# A nanobody against an HTH cro/C1-type domain

The nanobody covered a largely helical surface of its target, an HTH cro/C1-type domain-containing protein from the Bacteroidota/Chlorobiota group. This surface mixed aromatic side chains with polar residues and exposed backbone. All structures and binding outcomes here were computed, and none was measured.

Target sequence: MKSFKDIIREIRLQHGKVLREVAFGTGIDQTIINKFELGERKPSRKQVEKLATFYGLDNDELIIAWKSDLLYYDLKDERLSNQILEVAEQKIKYAKTKTSQKV

Starting nanobody: QVQLVETGGGLVQPGGSLRLSCTASGFTISSYVMTWYRQAPGKQRELVAVIQKDDSDTNYTDSVRGRFTISRDNTKNMVYLQMNSLKPEDTAVYYCNVGAGNSWGQGTQVTVSS

A model of the two together, with the target as the first chain:
Amino acid sequence: MKSFKDIIREIRLQHGKVLREVAFGTGIDQTIINKFELGERKPSRKQVEKLATFYGLDNDELIIAWKSDLLYYDLKDERLSNQILEVAEQKIKYAKTKTSQKV
Amino acid sequence: QVQLVETGGGLVQPGGSLRLSCTASGFTISSYVMTWYRQAPGKQRELVAVIQKDDSDTNYTDSVRGRFTISRDNTKNMVYLQMNSLKPEDTAVYYCNVGAGNSWGQGTQVTVSS
Repeated sequence: MKSFKDIIREIRLQHGKVLREVAFGTGIDQTIINKFELGERKPSRKQVEKLATFYGLDNDELIIAWKSDLLYYDLKDERLSNQILEVAEQKIKYAKTKTSQKV
Repeated sequence: QVQLVETGGGLVQPGGSLRLSCTASGFTISSYVMTWYRQAPGKQRELVAVIQKDDSDTNYTDSVRGRFTISRDNTKNMVYLQMNSLKPEDTAVYYCNVGAGNSWGQGTQVTVSS
């Protein structure tokens, strides 16, 4: 699976863009974009969305790549990672059920 | 078939104005970041103006800020570039595109000359 940093680096190179142009098109400082592509800095959700929109990438797919990378790095050395993810999924399902009932 | 067609270019004196139009077909522009680029003789194509999905969220290269205005009309599926206070250095072929750009039409020539 491609990581967030690899996706955004590869798409930029595929378009033949220098970092300055991506910064212009997204409103994100070019030094910060460079750090995203190197994996040295984590973007905000809004920054992920601006990158996806500028490159014509699916917004949800890029958010999933970004968030799954964050979870992977938090859990990669954790012995209980599968159990932790299962409990987290249950908590998310419960919160969505509660939100639907509050309509 | 996705297509973008630029019109409205011409010859104008320094200090003059032009309005470029971009007609989109094969997709609806309302869901996209729309962009204007330009290519001067002997130079690489450069991004000039960007309009995000939110029409109030625009950006410009420094050399045109305050002089050029990007806008769109989603009901006509058109993008515009209003160019005021034109200078000889604005002479270029102008292209519109979606975001980072993928394929390029013929563009529209803008020539600013005394």

Numbering runs sequentially along each chain, with no antibody scheme applied. At the start, the binder's framework residues L47 and T61 and its CDR2 residues V50 and N59 gathered around target F24, while Q52 hydrogen-bonded to the backbone of target G25. Binder V33 in CDR1 lay against target T53, and CDR3 met target H15, K17, F54 and Y55. A script chose the swaps, all in the binder, and each variant was compared with its parent, the best design up to that point.

Variant 1. V33->A/S56->G/N102->R changed all three binding loops. V33 had rested on target T53, S56 had no lasting contact, and N102 had grazed target H15. The change was predicted to decrease affinity sharply. No reliable binding arrangement emerged. A smaller contact residue, a looser CDR2 or a bulky charge near H15 could each have contributed, so the starting design remained the parent.

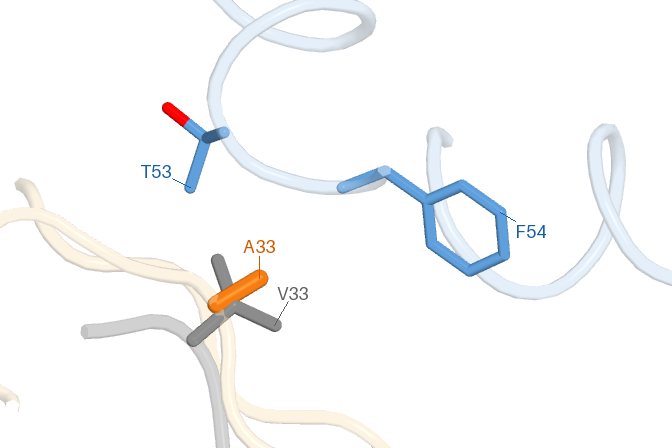
V33->A near target T53 and F54, with the old side chain gray, the new one orange and target residues blue. Throughout, dashed lines are the polar contacts of just the one model drawn; the text follows the consensus of the predictions, so the two can differ.

Variant 2. Q52->T/D57->W/G99->V replaced the hydrogen-bond partner of target G25, an aspartate with no steady partner, and a glycine that brushed target F54. On this prediction, the swaps would make binding much weaker. The model could not place the binder with confidence. Threonine may have been too short to reach G25, and valine may have crowded F54.

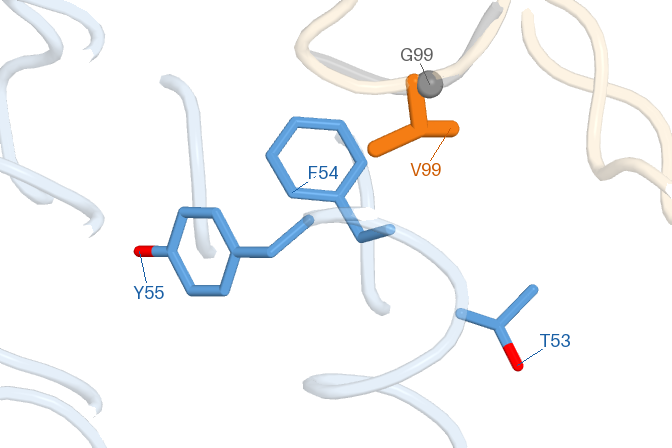
G99->V near target T53, F54 and Y55, with the variant laid onto the parent's pose.

Variant 3. V33->T/G99->N/A100->G altered residues beside target T53 and F54. A100 had nestled against target H15, F54 and Y55, with its backbone hydrogen-bonded to K17 and F54. Carrying these swaps, the binder formed a far weaker predicted interaction than the parent. Its position was uncertain. Glycine retains the backbone bonding groups, but losing alanine's methyl may have removed packing and made the loop harder to hold in shape.

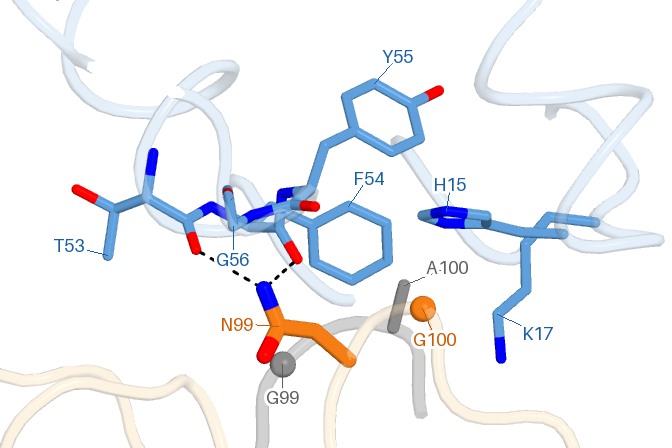
A100->G/G99->N, with target H15, K17, F54 and Y55 among the residues drawn.

Variant 4. In N59->V/G101->Y, the asparagine had leaned on target F24, and the glycine's backbone had hydrogen-bonded to target H15. This variant probably bound much worse, according to the model. No dependable complex was found. Valine branches close to the backbone and may have fitted poorly against F24, or the tyrosine ring may have disturbed CDR3.

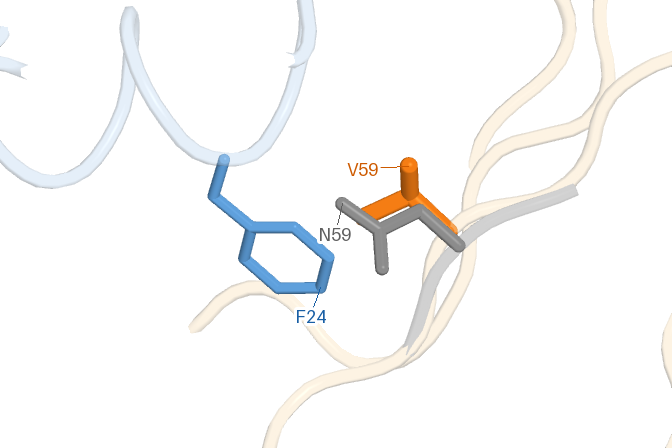
N59->V beside target F24, with the variant laid onto the parent's pose.

Variant 5. A100->S/G101->R/N102->P rewrote the CDR3 stretch facing target H15, where A100 also touched K17, F54 and Y55. The predicted affinity exceeded the parent's, and this variant became the parent. S100 kept the backbone pairing with F54 and gained hydrogen bonds to H15 and the F54 backbone. R101 only skimmed H15, but P102 settled against it, and binder K53 now met target T53. Serine adds a hydroxyl with little bulk, while proline restricts the backbone, so better bonding and a stiffer loop may both have helped. No swap was tested alone.

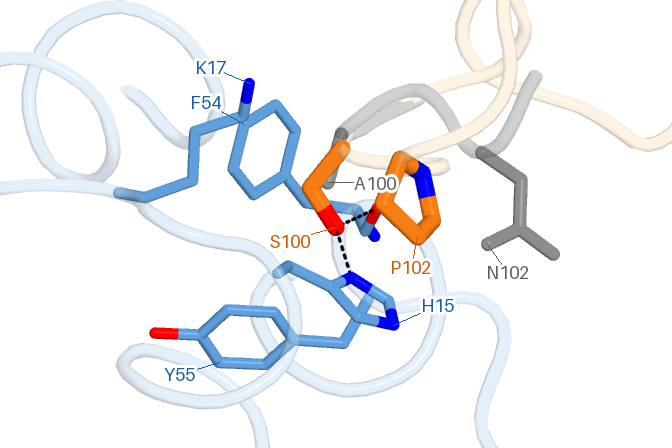
A100->S/N102->P near target H15, K17, F54 and Y55.

Variant 6. K53->L/N59->W replaced the binder lysine lying on target T53 and an asparagine that, in this parent, hydrogen-bonded to the backbone of target F24. The change was predicted to lower affinity greatly. The binder found no convincing position. Tryptophan could in principle stack with phenylalanine, but it probably could not reproduce the small amide's bonding geometry.

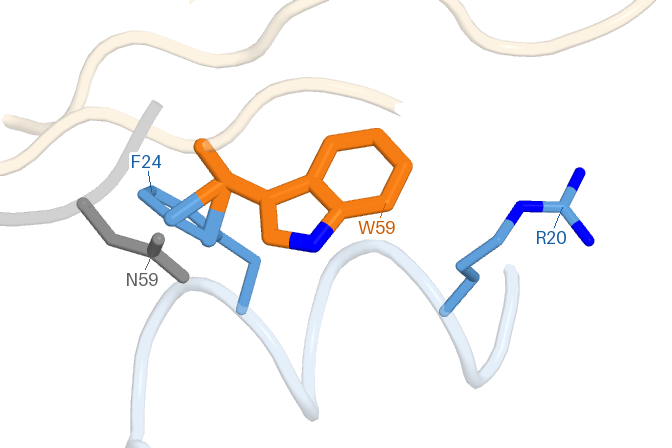
N59->W beside target R20 and F24.

Variant 7. V50->Q/K53->H/P102->L changed residues resting on target F24 and G25, T53, and H15, respectively. On this prediction, binding would be far weaker. No trustworthy pose resulted. Glutamine put a longer, polar group where valine had offered a compact hydrophobic surface, a plausible cost alongside the loss of proline's rigidity.

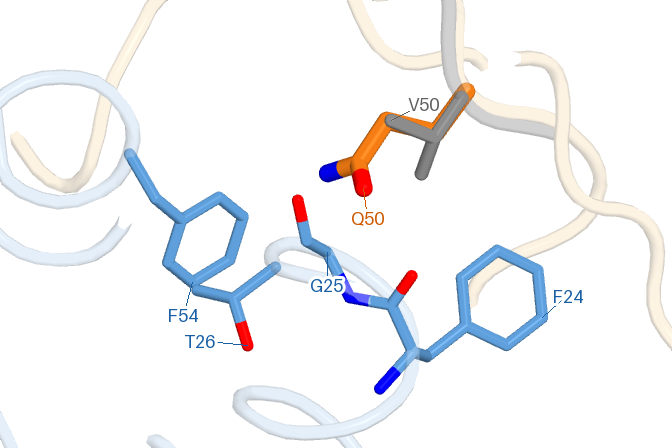
V50->Q near target F24, G25, T26 and F54, with the variant laid onto the parent's pose.

Variant 8. K53->T/N59->V again changed the binder's contacts with target T53 and the F24 backbone. With these swaps, the modelled interaction fell far short of the parent's. The placement was unreliable. Valine's side chain cannot hydrogen-bond, and threonine lacks lysine's reach. N59->V had now appeared in two losing variants, though always with another swap.

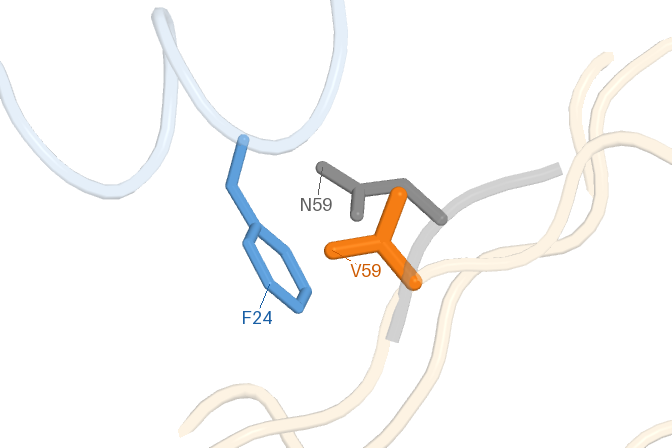
N59->V next to target F24.

Variant 9. D57->W/G99->M replaced an aspartate that by now formed a salt bridge with target K50, and the glycine lightly touching target F54. The prediction was that this variant bound much worse. The complex was left unresolved. Tryptophan has no negative charge to offer K50, and methionine may have needed room that position 99 lacked.

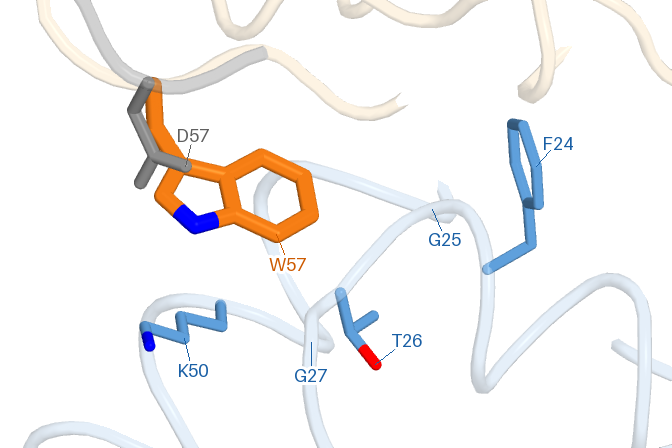
D57->W near target F24, G25 and K50.

Variant 10. T28->S/V33->A trimmed two CDR1 residues, of which T28 had no sustained contact and V33 pressed on target T53. The computed affinity surpassed the parent's, and both swaps were carried forward. A33 formed a backbone-to-backbone hydrogen bond with T53. Binder Y32 and R101 came to rest on target G56, with R101 also bonding to its backbone, while binder T61 left target F24. The smaller alanine may have let the backbones approach, although a role for S28 cannot be excluded. V33->A had also been in variant 1, so its effect apparently depended on, or was outweighed by, the other residues present.

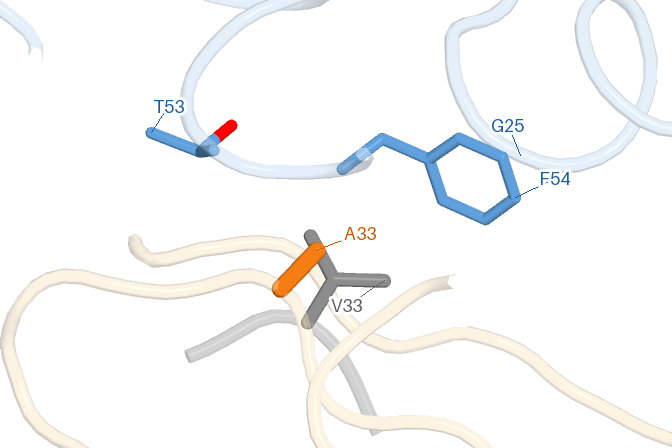
V33->A near target G25, T53 and F54.

Variant 11. G99->K/R101->N/P102->I replaced the CDR3 residues that brushed target F54, bonded to G56 and lay against H15, respectively. The change was predicted to reduce affinity steeply. The binder adopted a different pose, with K99 against target E61 and neither N101 nor I102 in steady contact. The new contact apparently could not make up for the lost hold on G56 and H15.

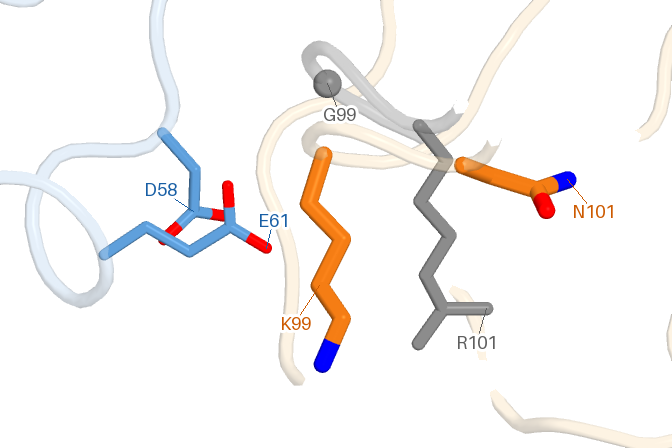
R101->N/G99->K with target D58 and E61, the parent laid onto the variant's pose.

Variant 12. Y32->M/K53->G/P102->G removed the binder side chains covering target G56, T53 and H15, respectively. On this prediction, the swaps would weaken binding greatly. The model settled on no clear arrangement. Two new glycines probably cost both packing and loop stiffness, and methionine lacked the flat ring that had covered G56.

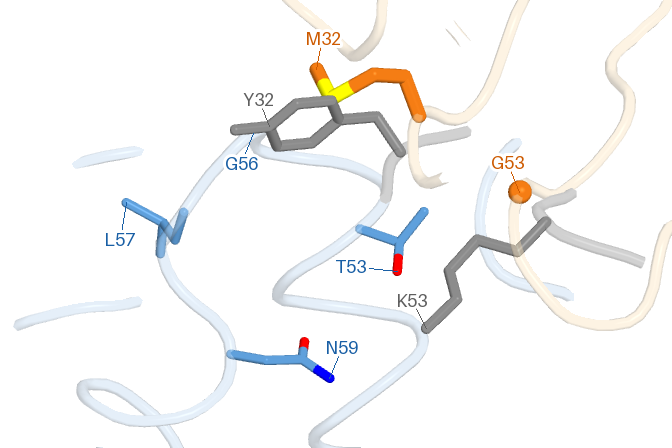
Y32->M/K53->G near target T53, G56, L57 and N59.

Variant 13. In T35->F/K53->S/R101->H, T35 had just reached target F54, K53 had lain on target T53, and R101 had bonded to target G56. Carrying these swaps, the binder was expected to interact far more weakly than the parent. It could not be positioned reliably. Histidine may have fallen short of the G56 backbone, while phenylalanine may have crowded F54.

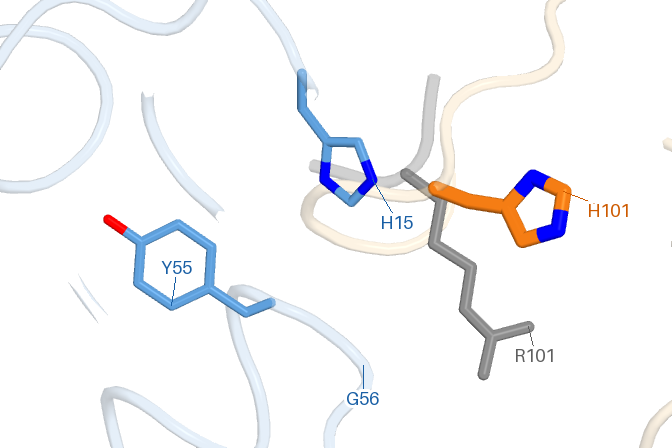
R101->H near target H15, Y55 and G56.

Variant 14. Y32->L/S100->T/P102->V changed the ring on target G56, the serine bonded to target H15 and F54, and the proline against H15. This variant probably bound far worse, by the model's estimate. No credible pose emerged. Threonine keeps the hydroxyl, but its extra methyl may not have fitted this closely surrounded position. The other swaps could equally explain the loss.

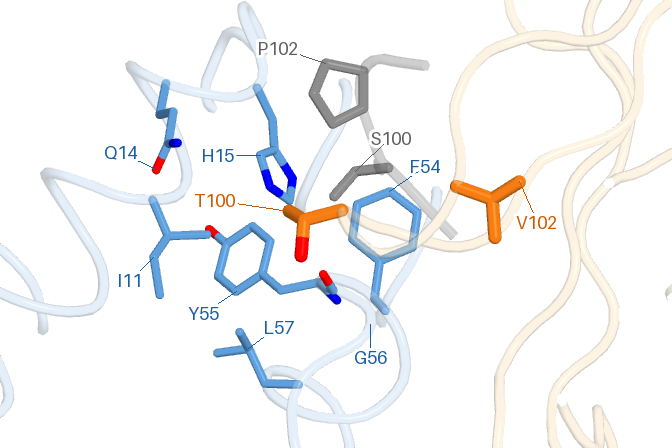
S100->T/P102->V near target H15, F54 and Y55, with the variant laid onto the parent's pose.

Variant 15. S31->N/D55->G/S56->I altered a serine that grazed target T53 and two CDR2 residues with no regular target contact. The predicted affinity was higher than the parent's, making this the new parent. N31 still only grazed T53, and binder G55 and I56 had no steady partners. The contacts did not explain the gain.

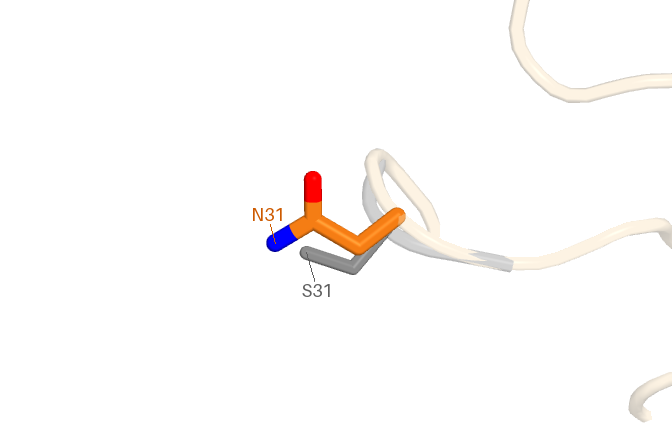
S31->N, with no target residue close enough to be drawn.

Variant 16. G99->W/S100->V replaced the glycine at the edge of target F54 and the serine bonded to target H15 and F54. The change was predicted to cut affinity severely. The binder's placement was doubtful. Valine has no hydroxyl, and tryptophan added great bulk next door. Every replacement of G99 had accompanied a large loss, suggesting a need for little bulk or for glycine's backbone freedom.

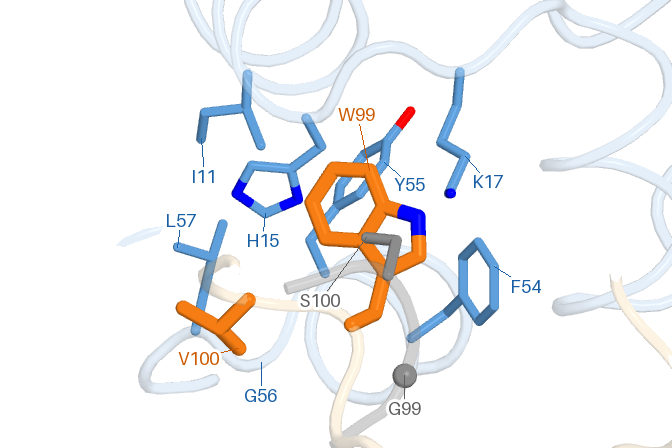
S100->V/G99->W near target H15, K17, F54 and Y55, with the variant laid onto the parent's pose.

Variant 17. S28->T/N31->S/S100->P restored two original CDR1 residues, at positions with little or no target contact, and replaced the serine held between target H15 and F54. On this prediction, binding would be much weaker. No well-defined complex resulted. Proline was the likeliest cause, since it lacks both the hydroxyl and a backbone NH, and T28 and S31 had been tolerated in earlier parents.

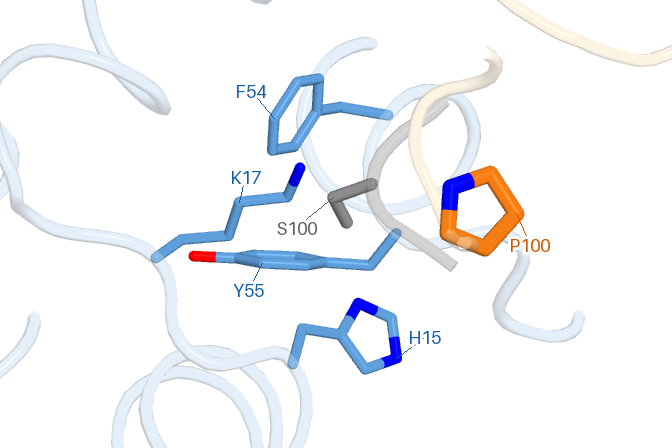
S100->P near target H15, K17, F54 and Y55.

Variant 18. N31->G/Y32->S/P102->R changed residues that skimmed target T53, covered G56 and rested on H15, respectively. With these swaps, the computed interaction was far weaker than the parent's. G31 and S32 made only glancing contact with T53, while R102 still lay against H15. Binder A33 and R101 lost their hydrogen bonds to target T53 and G56, suggesting that the tyrosine, or another replaced residue, had helped hold its neighbours in place.

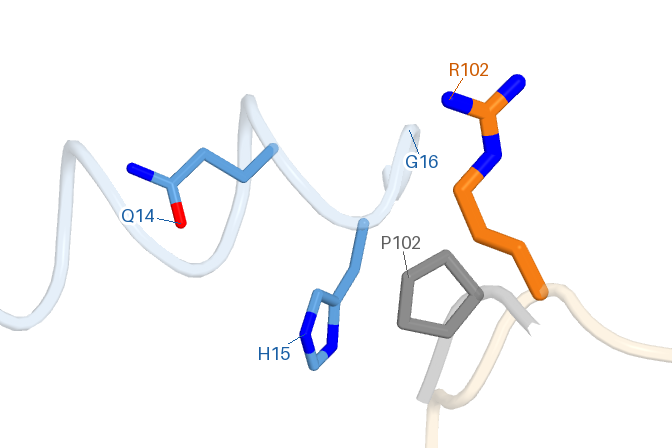
P102->R near target Q14, H15 and G16.

Variant 15 was the best design overall, with a confidently modelled interface and predicted binding far stronger than at the start. It carried T28->S/S31->N/V33->A/D55->G/S56->I/A100->S/G101->R/N102->P.

Final nanobody: QVQLVETGGGLVQPGGSLRLSCTASGFSISNYAMTWYRQAPGKQRELVAVIQKDGIDTNYTDSVRGRFTISRDNTKNMVYLQMNSLKPEDTAVYYCNVGSRPSWGQGTQVTVSS

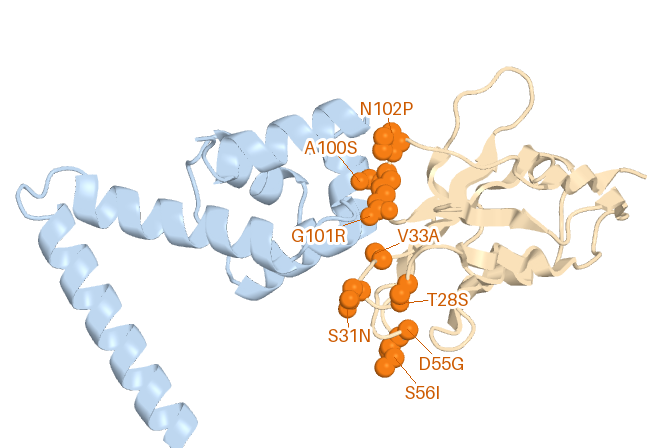
The final complex, with the target pale blue, the binder pale orange and side chains that differ from the start shown as orange spheres.

Because swaps always came in groups, the preferences at single positions are inferences. Around target H15, K17 and F54, the predictions favor a compact CDR3, with glycine at binder position 99, a small hydrogen-bonding serine at 100 and proline at 102, supported by framework Y37 against K17. Along target T53 and G56, they favor a small binder A33 that allows backbone pairing, an aromatic Y32, and the long side chains of K53 and R101. At target F24 and G25, they favor hydrophobic L47 and V50 with the amides of Q52 and N59 bonding to the backbone, while acidic D57 pairs with target K50. They weigh against any side chain at 99, branching or proline at 100, hydrophobic replacements for N59 or D57, and giving up Y32, K53 or P102.